The target was a bacterial AbrB/MazE/SpoVT family DNA-binding domain-containing protein: MAPARRPAAKGPSATDRPAGLADPALTGLGLAAGDRVRFRRRDTERWKEATVARREADGSLSVRDARGGLRAIPIDAVEVRVVGPRGGITWESLTERAARTEQMRLI

The starting design was an 85-residue minibinder: SFHLKGGPPEQILFLIVDRVLFRRNAREILEALYRILKESGILAGIEVLPGSEDETVLRVFLSKKPSESVKRRMKREVKRIVAAN

In silico complex, binder last:
């Protein structure tokens, strides 16, 4: 098998795509694998930092936590790390990031 | 809208390019995209992402949504570069 899945097949959903590639399920959210995020499942919890791994078939975001474990998190519980012009860190709602994302083909 | 965080909102643009054509013309394409977006005053960054077997994907960070004129210019210039080989 080639390192990446064969694109010519009418293959299954995004869960069959190799991790780390520009997966349409991630680019639709404005993300790429390795992006830094934080999450909390409840408003009373502390934020936890992680990195994006992939999007799951049920629409949740699989993230790699600080211990290297994968966690599937609802996208409305996720914020994306944004580095400002002066290097300061802010966090942006993933759903707002997705709303400001577009795609176009050049050639 | 700008309701979530302080600071200017970020716009994200993914540009899809044929993998073979991008590999053949990568420097010129990236230089043209950089120039067009920088001259328009909206460029914050460009990343080349690992793409599929058929496509290269560029993630572009912008300070505001690109105009239709900017989008047409990017398409036109990339087509010109590819046609010139």
């Amino acid at each position: 098998m080639a390192p990446a899945r064969r694109p010519a097949a009418k293959g299954p959903s995004a869960t069959d795509r190799p991790a780390g590639l520009a997966d349409p399920a991630l680019t639709g959210l404005g993300l790429a694998a390795g992006d830094r995020v934080r999450f909390r499942r409840r408003d009373t919890e502390r934020w936890k930092e992680a990195t994006v791994a992939r999007r799951e078939a049920d629409g949740s975001l699989s993230v790699r936590d600080a211990r290297g474990g994968l966690r599937a998190i609802p996208i409305d519980a996720v914020e994306v790390r944004v580095v400002g012009p002066r290097g300061g860190i802010t966090w942006e709602s993933l759903t707002e990031r997705a709303a400001r994302t577009e795609q176009m083909r050049l050639i | 809208s700008f309701h979530l965080k302080g600071g200017p909102p970020e716009q994200i643009l993914f540009l899809i390019v044929d993998r073979v054509l991008f590999r053949r013309n990568a420097r010129e394409i990236l230089e043209a995209l950089y120039r067009i977006l920088k001259e328009s005053g909206i460029l914050a960054g460009i990343e080349v992402l690992p793409g599929s077997e058929d496509e290269t994907v560029l993630r572009v960070f912008l300070s505001k949504k690109p105009s239709e004129s900017v989008k047409r210019r990017m398409k036109r210039e990339v087509k010109r570069i590819v046609a010139a080989n």

The site centered on the target's C-terminal stretch, Arg100 to Ile107, which paired through backbone hydrogen bonds with the binder's first strand. The binder's helices helped cover target Met104, Leu106 and Ile107, while its other strands and the loop between them reached target Leu21, Ala22, Gly30, Ala32 and Asp35. All structures and outcomes here are computed predictions about the interface, with no experiment behind them.

## Step 1: Arg59 to Tyr and Lys75 to Pro

Arg59, on the binder's third strand, formed a salt bridge with target Asp35 and a hydrogen bond to the Gly30 backbone, close to the like charge of target Arg97. Lys75, in the binder's second helix, lay against target Met104 and Leu106. The double mutant ranked far worse than the start.

Tyr59 hydrogen-bonded to target Gly30, Asp35 and Arg97 and touched Ala32, but the salt bridge was gone and the binder shifted. Pro75 kept the lysine's neighbors, though proline lacks the amide hydrogen a helix needs. Lost charge pairing, a strained helix or both could have been responsible.

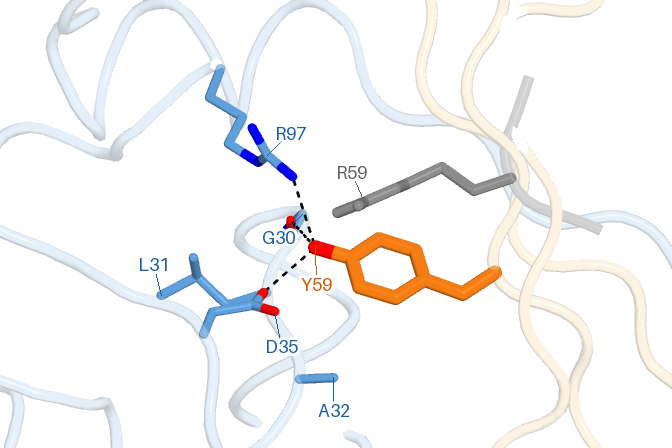
Binder Arg59 to Tyr, with the old side chain gray, the new one orange, and target Gly30, Leu31, Ala32, Asp35 and Arg97 blue. Only one of the repeated predictions is pictured each time, with dashes for its possible hydrogen bonds; the text goes by what most predictions agree on, which may be fewer bonds.

## Step 2: Pro8 to Ile and Ile16 to Glu

Binder Pro8 sat in a loop without a lasting target contact. Ile16, on the first strand, touched target Gln103 and Arg105 and made backbone bonds with Met104 and Leu106. Computed binding went up, and this design became the current lead.

The binder repositioned, with Ile8 resting on target Thr90 and Glu92. Glu16 gave up target Gln103 but kept the backbone bonds and the Arg105 contact. The added loop packing may have helped, as may an acid beside an arginine, but neither mutation was tried alone.

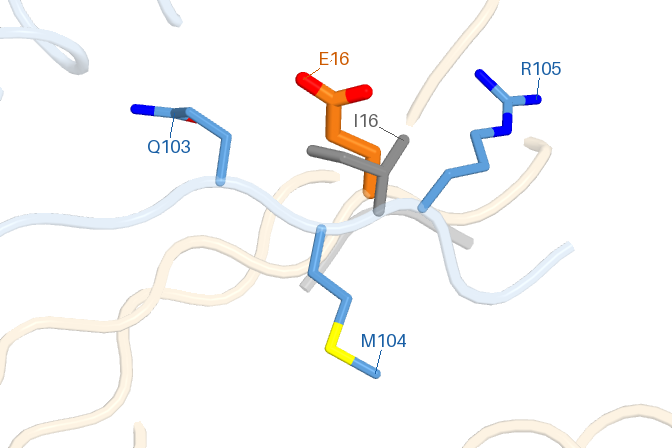
Binder Ile16 to Glu, with target Gln103, Met104 and Arg105.

## Step 3: Gly51 to Asp

Gly51, in the loop between the binder's second and third strands, only grazed target Leu21 and Ala22. With aspartate there, the design ranked about level with the current lead and was set aside. Asp51 brushed target Leu21 alone, and its charge apparently found no partner.

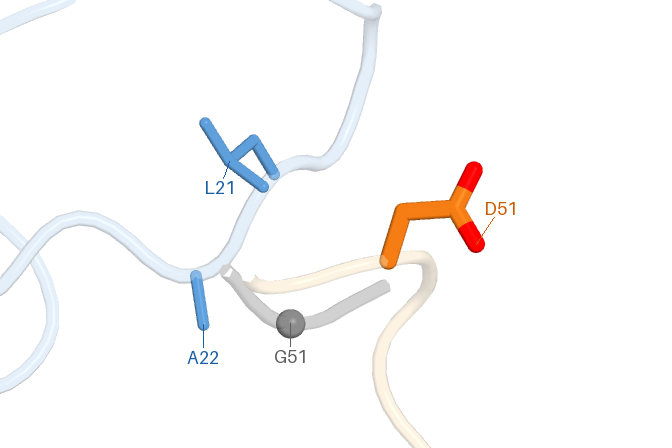
Binder Gly51 to Asp, near target Leu21 and Ala22.

## Step 4: Ile12 to Thr

On the binder's first strand, Ile12 leaned on target Arg97 and Thr101 while its backbone paired with Arg100 and Glu102. Computed binding hardly moved, so the current lead stood.

Thr12 preserved the backbone bonds but lost the packing, and binder Glu16 gained a salt bridge to target Arg105. Either the backbone mattered more than the side chain here, or the gain offset the loss.

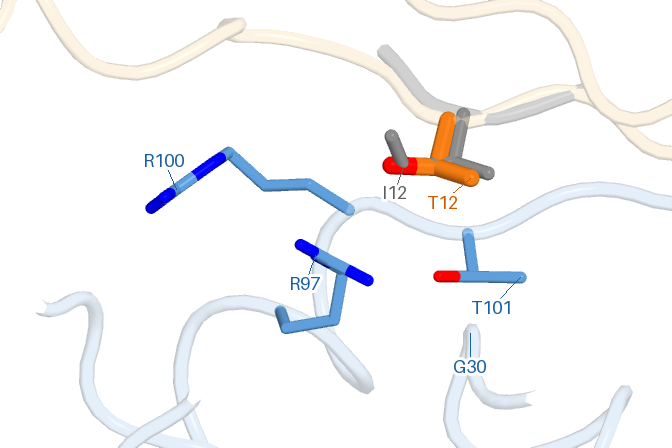
Binder Ile12 to Thr, with target Gly30, Arg97, Arg100 and Thr101.

## Step 5: Gln11 to Ala

In the current lead, Gln11 on the first strand donated a hydrogen bond to the backbone of target Arg100. The alanine variant was superior by the score and took over as the current lead, carrying Ile8 and Glu16 with it.

Ala11 scarcely reached target Arg100, and contacts from binder Gly6 to target Thr90 and binder Met74 to target Met104 also disappeared. These losses do not explain the improvement. Possibly holding a flexible glutamine in place cost more than its hydrogen bond returned.

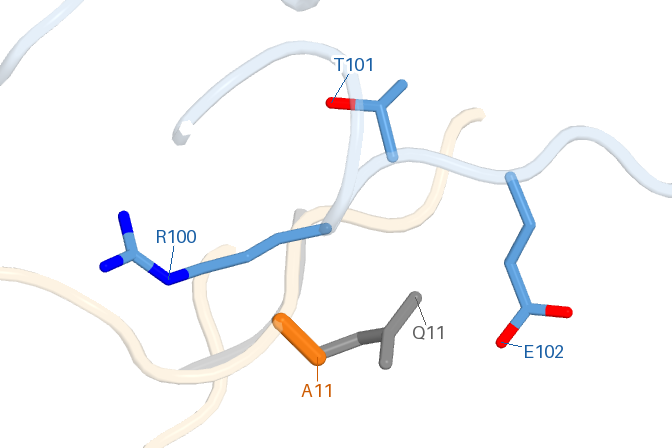
Binder Gln11 to Ala, beside target Arg100, Thr101 and Glu102.

## Step 6: Gly51 to Asp, with Ala11 in place

Binder Gly51 still skimmed target Leu21 and Ala22. Replacing it was expected to leave affinity much the same, and the glycine stayed. Asp51 made only a faint contact with target Leu21. Binder Pro50 lost a backbone bond to target Ala22 while binder Lys79 reached target Ile107, perhaps an even trade.

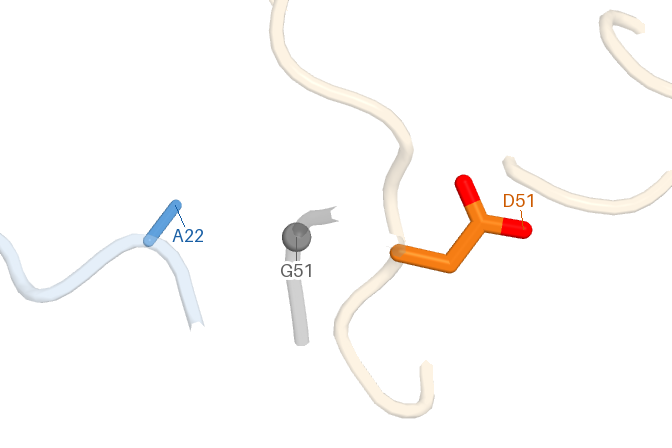
Binder Gly51 to Asp, next to target Ala22.

## Step 7: Glu55 to Asp

Glu55, on the binder's third strand, formed a salt bridge with target Arg105. Shortening it made no real difference to the ranking, and the current lead was retained. Asp55 made the same bridge, probably because the long arginine could accommodate an acid shorter by one methylene.

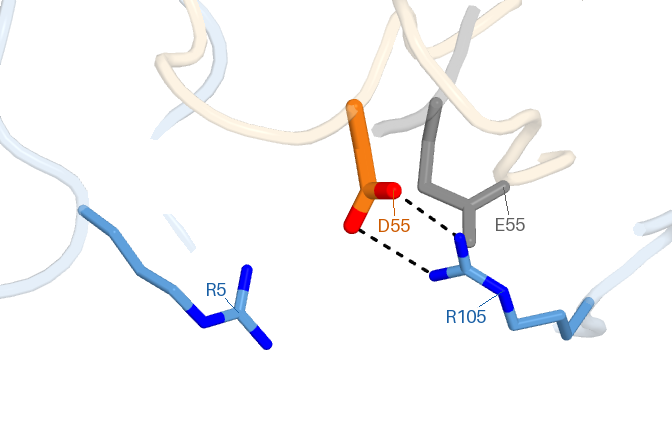
Binder Glu55 to Asp, with target Arg5 and Arg105.

## Step 8: Ser52 to Asn

Binder Ser52 was a loop residue with no persistent partner on the target. By the score, the mutant was comparable to the current lead and did not replace it. Asn52 just reached target Ala22, presumably too lightly to matter.

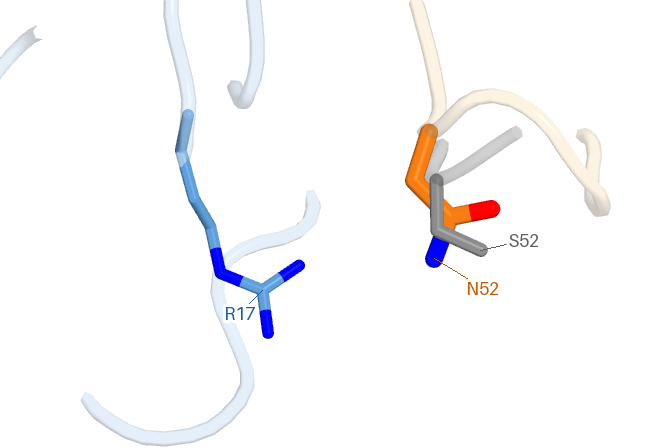
Binder Ser52 to Asn, with target Arg17.

## Step 9: Glu28 to Leu and Glu55 to Asp

Glu28, in the binder's first helix, had no regular contact with the target, whereas Glu55 paired with target Arg105. Computed binding held steady, and neither mutation was kept. Leu28 also stayed out of the interface and Asp55 maintained the salt bridge, so the target likely met much the same surface.

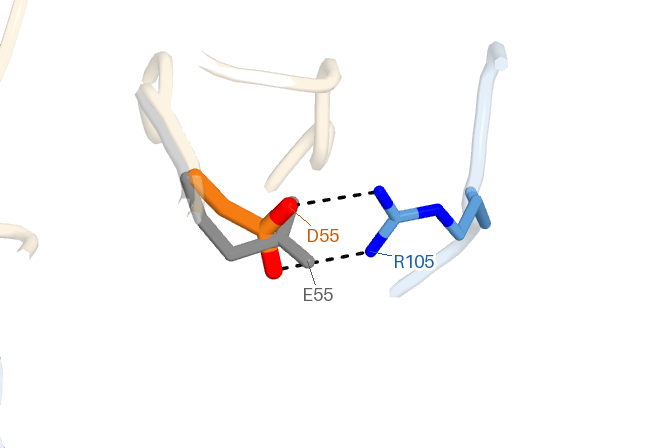
Binder Glu55 to Asp, beside target Arg105.

## Step 10: Thr56 to Ala

Although it lay between interface residues on the third strand, binder Thr56 did not engage the target. The alanine variant ranked alongside the current lead and was not adopted. Ala56 made no contact either, as expected from the way side chains alternate along a strand. Binder Met74 and Lys79 picked up target Met104 and Ile107, respectively, without evident benefit.

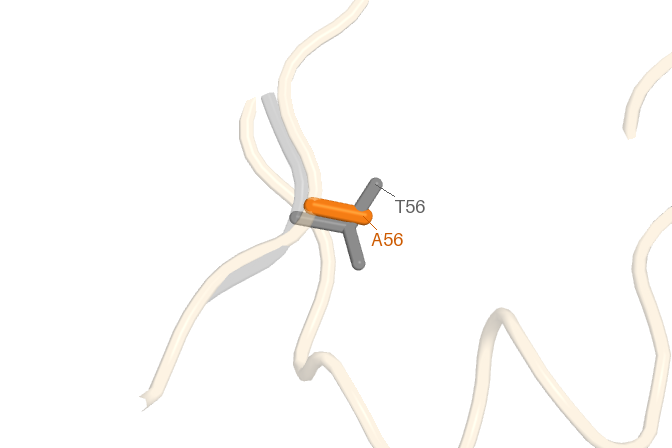
Binder Thr56 to Ala, with no target residue near enough to draw.

## Step 11: Gly51 to Asp and Glu55 to Asp

Binder Gly51 lay at the fringe of target Leu21 and Ala22, and binder Glu55 bridged to target Arg105. Together the mutations left predicted affinity essentially unchanged, as each had alone, and the current lead remained.

The contacts echoed the single mutants: Asp55 held its bridge, Asp51 grazed target Leu21, binder Pro50 lost its bond to target Ala22, and binder Lys79 met target Ile107. Nothing suggested that the two acids cooperated.

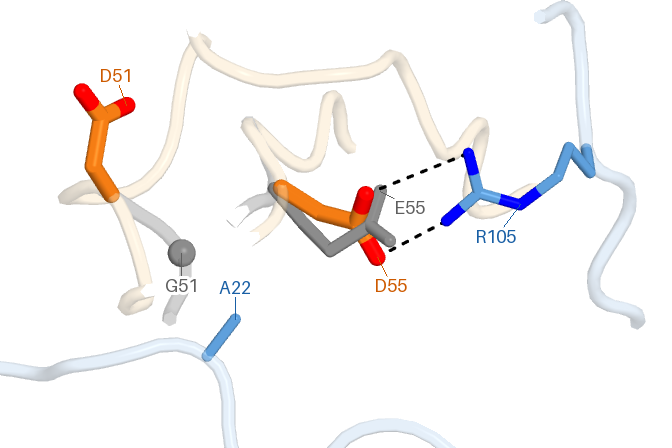
Binder Glu55 to Asp and Gly51 to Asp, with target Ala22 and Arg105.

## Step 12: Gly51 to Asp and Ser52 to Asn

Of these neighbors in the binder's loop, Gly51 lightly touched target Leu21 and Ala22, and Ser52 had no stable contact. The pair proved neither superior nor inferior by the score and was dropped. Asp51 brushed target Leu21 and Asn52 brushed target Ala22, which again lost its bond to binder Pro50. Both positions seemed too peripheral for these polar side chains to contribute.

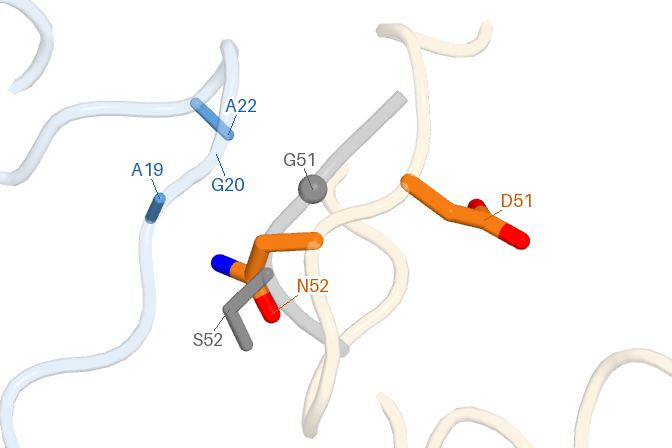
Binder Ser52 to Asn and Gly51 to Asp, with target Ala19, Gly20 and Ala22.

## Step 13: Leu49 to Pro

Leu49, on the binder's second strand, rested against target Ala32. The mutation was expected to reduce affinity, and leucine was kept.

Pro49 touched target Leu21 instead, and the adjacent binder Pro50 lost both its packing against target Gly20 and its backbone bond to Ala22. That bond had been lost before without penalty, so the likelier causes were the missing packing or the constraint that consecutive prolines placed on the strand's end.

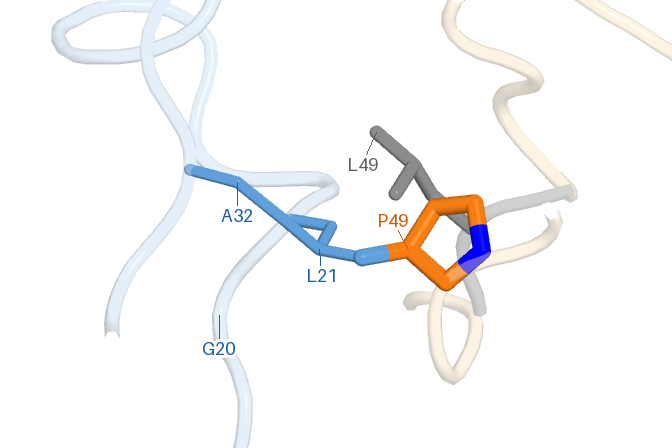
Binder Leu49 to Pro, with target Gly20, Leu21 and Ala32.

## Step 14: Ile12 to Val

Binder Ile12 contacted target Arg97 and Thr101 and shared backbone bonds with Arg100 and Glu102. Valine ranked about the same, leaving the current lead in place. Val12 preserved all those interactions, and binder Pro9 gained a contact with target Val82. Isoleucine, valine and threonine are all beta-branched and favor strands, which may explain why each served here.

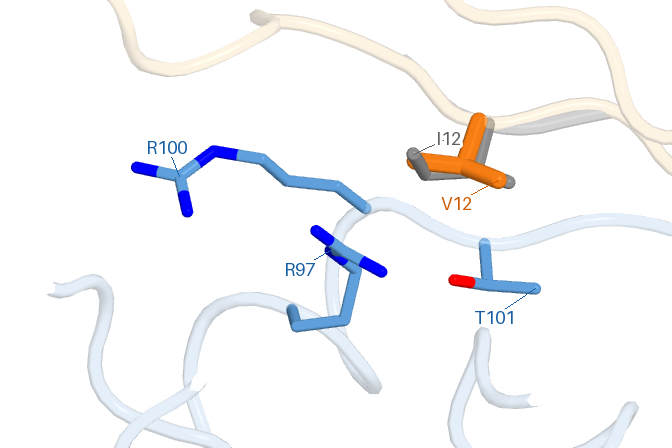
Binder Ile12 to Val, with target Arg97, Arg100 and Thr101.

## Step 15: Glu55 to Asp and Lys64 to Ala

Binder Glu55 was paired with target Arg105, while Lys64 sat in a binder loop without a consistent target contact. There was no appreciable change in computed binding, and the current lead stood. Asp55 again made the bridge and Ala64 found no partner, suggesting that the lysine was dispensable. Binder Pro50 slipped off target Gly20 at no apparent cost.

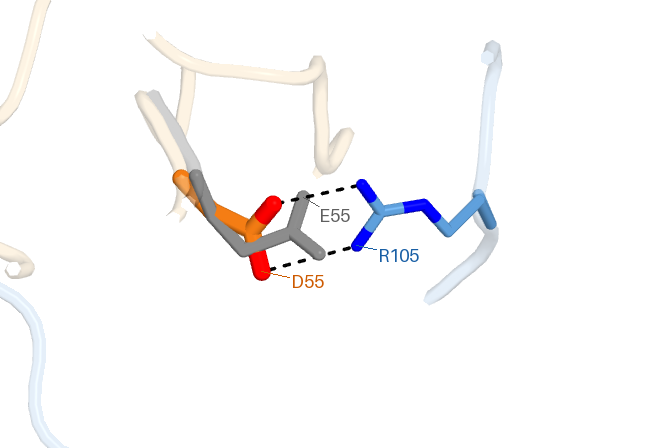
Binder Glu55 to Asp, shown with target Arg105.

## Step 16: Pro9 to Leu and Glu55 to Arg

Pro9, in the loop before the binder's first strand, made glancing contact with target Glu92 and Arg100, and binder Glu55 countered the charge of target Arg105. The variant ranked on a par with the current lead and was not carried forward.

Arg55 lay against target Arg105, putting like charges where the salt bridge had been. Leu9 packed against target Val82 and Arg100 and made a backbone hydrogen bond to the latter. Binder Ser1 reached target Arg81 and binder His3 reached target Val83 and Gly84, while binder Ile8 left target Thr90 and Glu92 and binder Val78 left target Ile107. The gains may have balanced the losses, or the bridge may have been worth little.

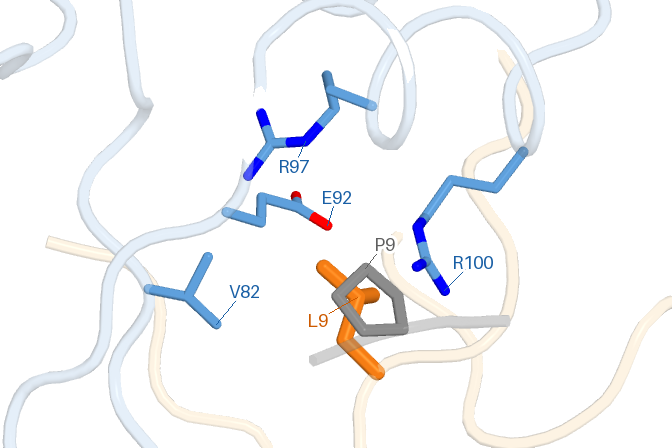
Binder Pro9 to Leu, with target Val82, Glu92, Arg97 and Arg100.

## Step 17: Phe14 to Tyr

Midway along the binder's first strand, Phe14 set its ring among target Thr27, Gly30, Thr101 and Gln103, with backbone bonds to Glu102 and Met104. Computed binding went down with tyrosine, which was discarded.

Tyr14 retained those contacts and added hydrogen bonds to the backbone of target Gly30 and Leu31, so the contacts alone do not account for the decline. The hydroxyl may have crowded the pocket, or cost more to strip of water than its bonds repaid.

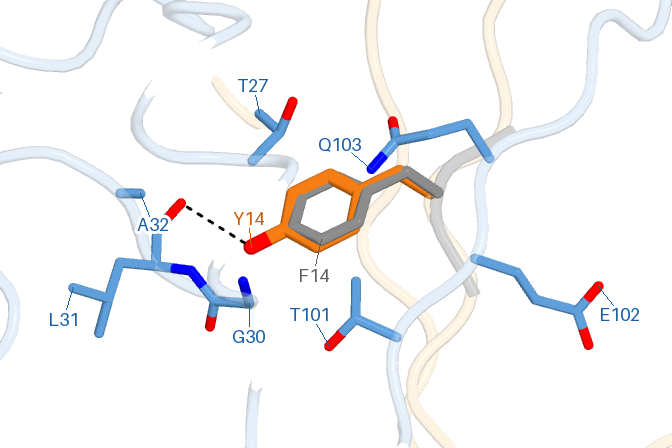
Binder Phe14 to Tyr, among target Thr27, Gly30, Leu31, Ala32, Thr101, Glu102 and Gln103.

## Step 18: Phe14 to Leu

The ring of binder Phe14 spanned two parts of the target, Thr27 and Gly30 on one side and Thr101 and Gln103 on the other. Leucine was far inferior by the score, and the current lead kept its phenylalanine.

Leu14 held the backbone bonds and most of the packing but fell short of target Gly30, and binder Val57 lost target Ala22. New contacts elsewhere, with target Val82, Pro85 and Met104, did not compensate. Taken with the tyrosine result, this suggested a pocket suited to a flat, nonpolar ring of phenylalanine's length.

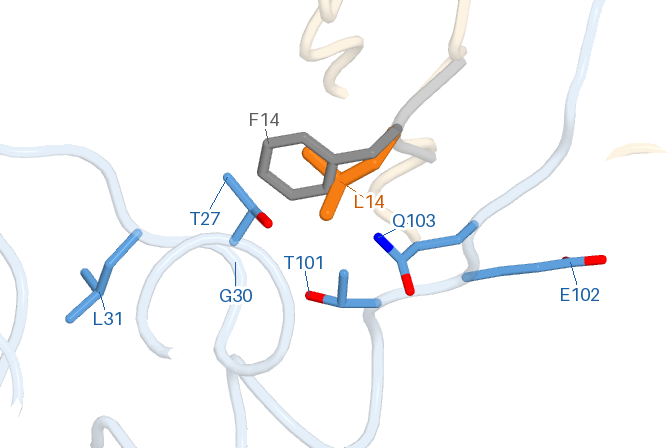
Binder Phe14 to Leu, among target Thr27, Gly30, Leu31, Thr101, Glu102 and Gln103.

## The resulting design and what the target favors

The best design came from step 5 and ranked better than the start, with a confidently predicted interface. It carried Pro8 to Ile, Gln11 to Ala and Ile16 to Glu.

Its sequence was: SFHLKGGIPEAILFLEVDRVLFRRNAREILEALYRILKESGILAGIEVLPGSEDETVLRVFLSKKPSESVKRRMKREVKRIVAAN

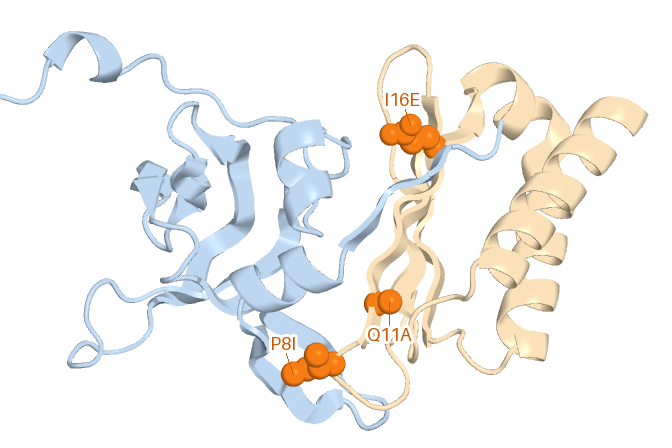
The whole final complex, with the target pale blue, the binder pale orange and the side chains that differ from the start as orange spheres.

The predictions favor a binder whose strand, from position 12 to 18, pairs with the backbone of target Arg100 to Ile107. The clearest side-chain preference is for phenylalanine at binder position 14, over both leucine and tyrosine. Position 12 accepts any of the beta-branched residues, position 11 does better with alanine than glutamine, and Ile8 and Glu16 are favored as a pair. Binder Leu13, Leu15, Val17, Leu21, Leu33, Val78 and Val82 give nonpolar cover to target Met104, Leu106 and Ile107, though none was varied.

Around that core, the predictions support keeping binder Leu49 against target Ala32 and avoiding proline there. They also argue against combining Tyr59 with Pro75, so the safer choice is an arginine facing target Asp35 and a helix-compatible residue at binder position 75. Either acid at position 55 can pair with target Arg105, while the mutations tried at binder positions 28, 51, 52, 56 and 64 offer no predicted gain. Extra hydrogen bonds alone are a poor guide at this site, where computed binding appears to depend more on regular strand pairing and closely fitting nonpolar side chains.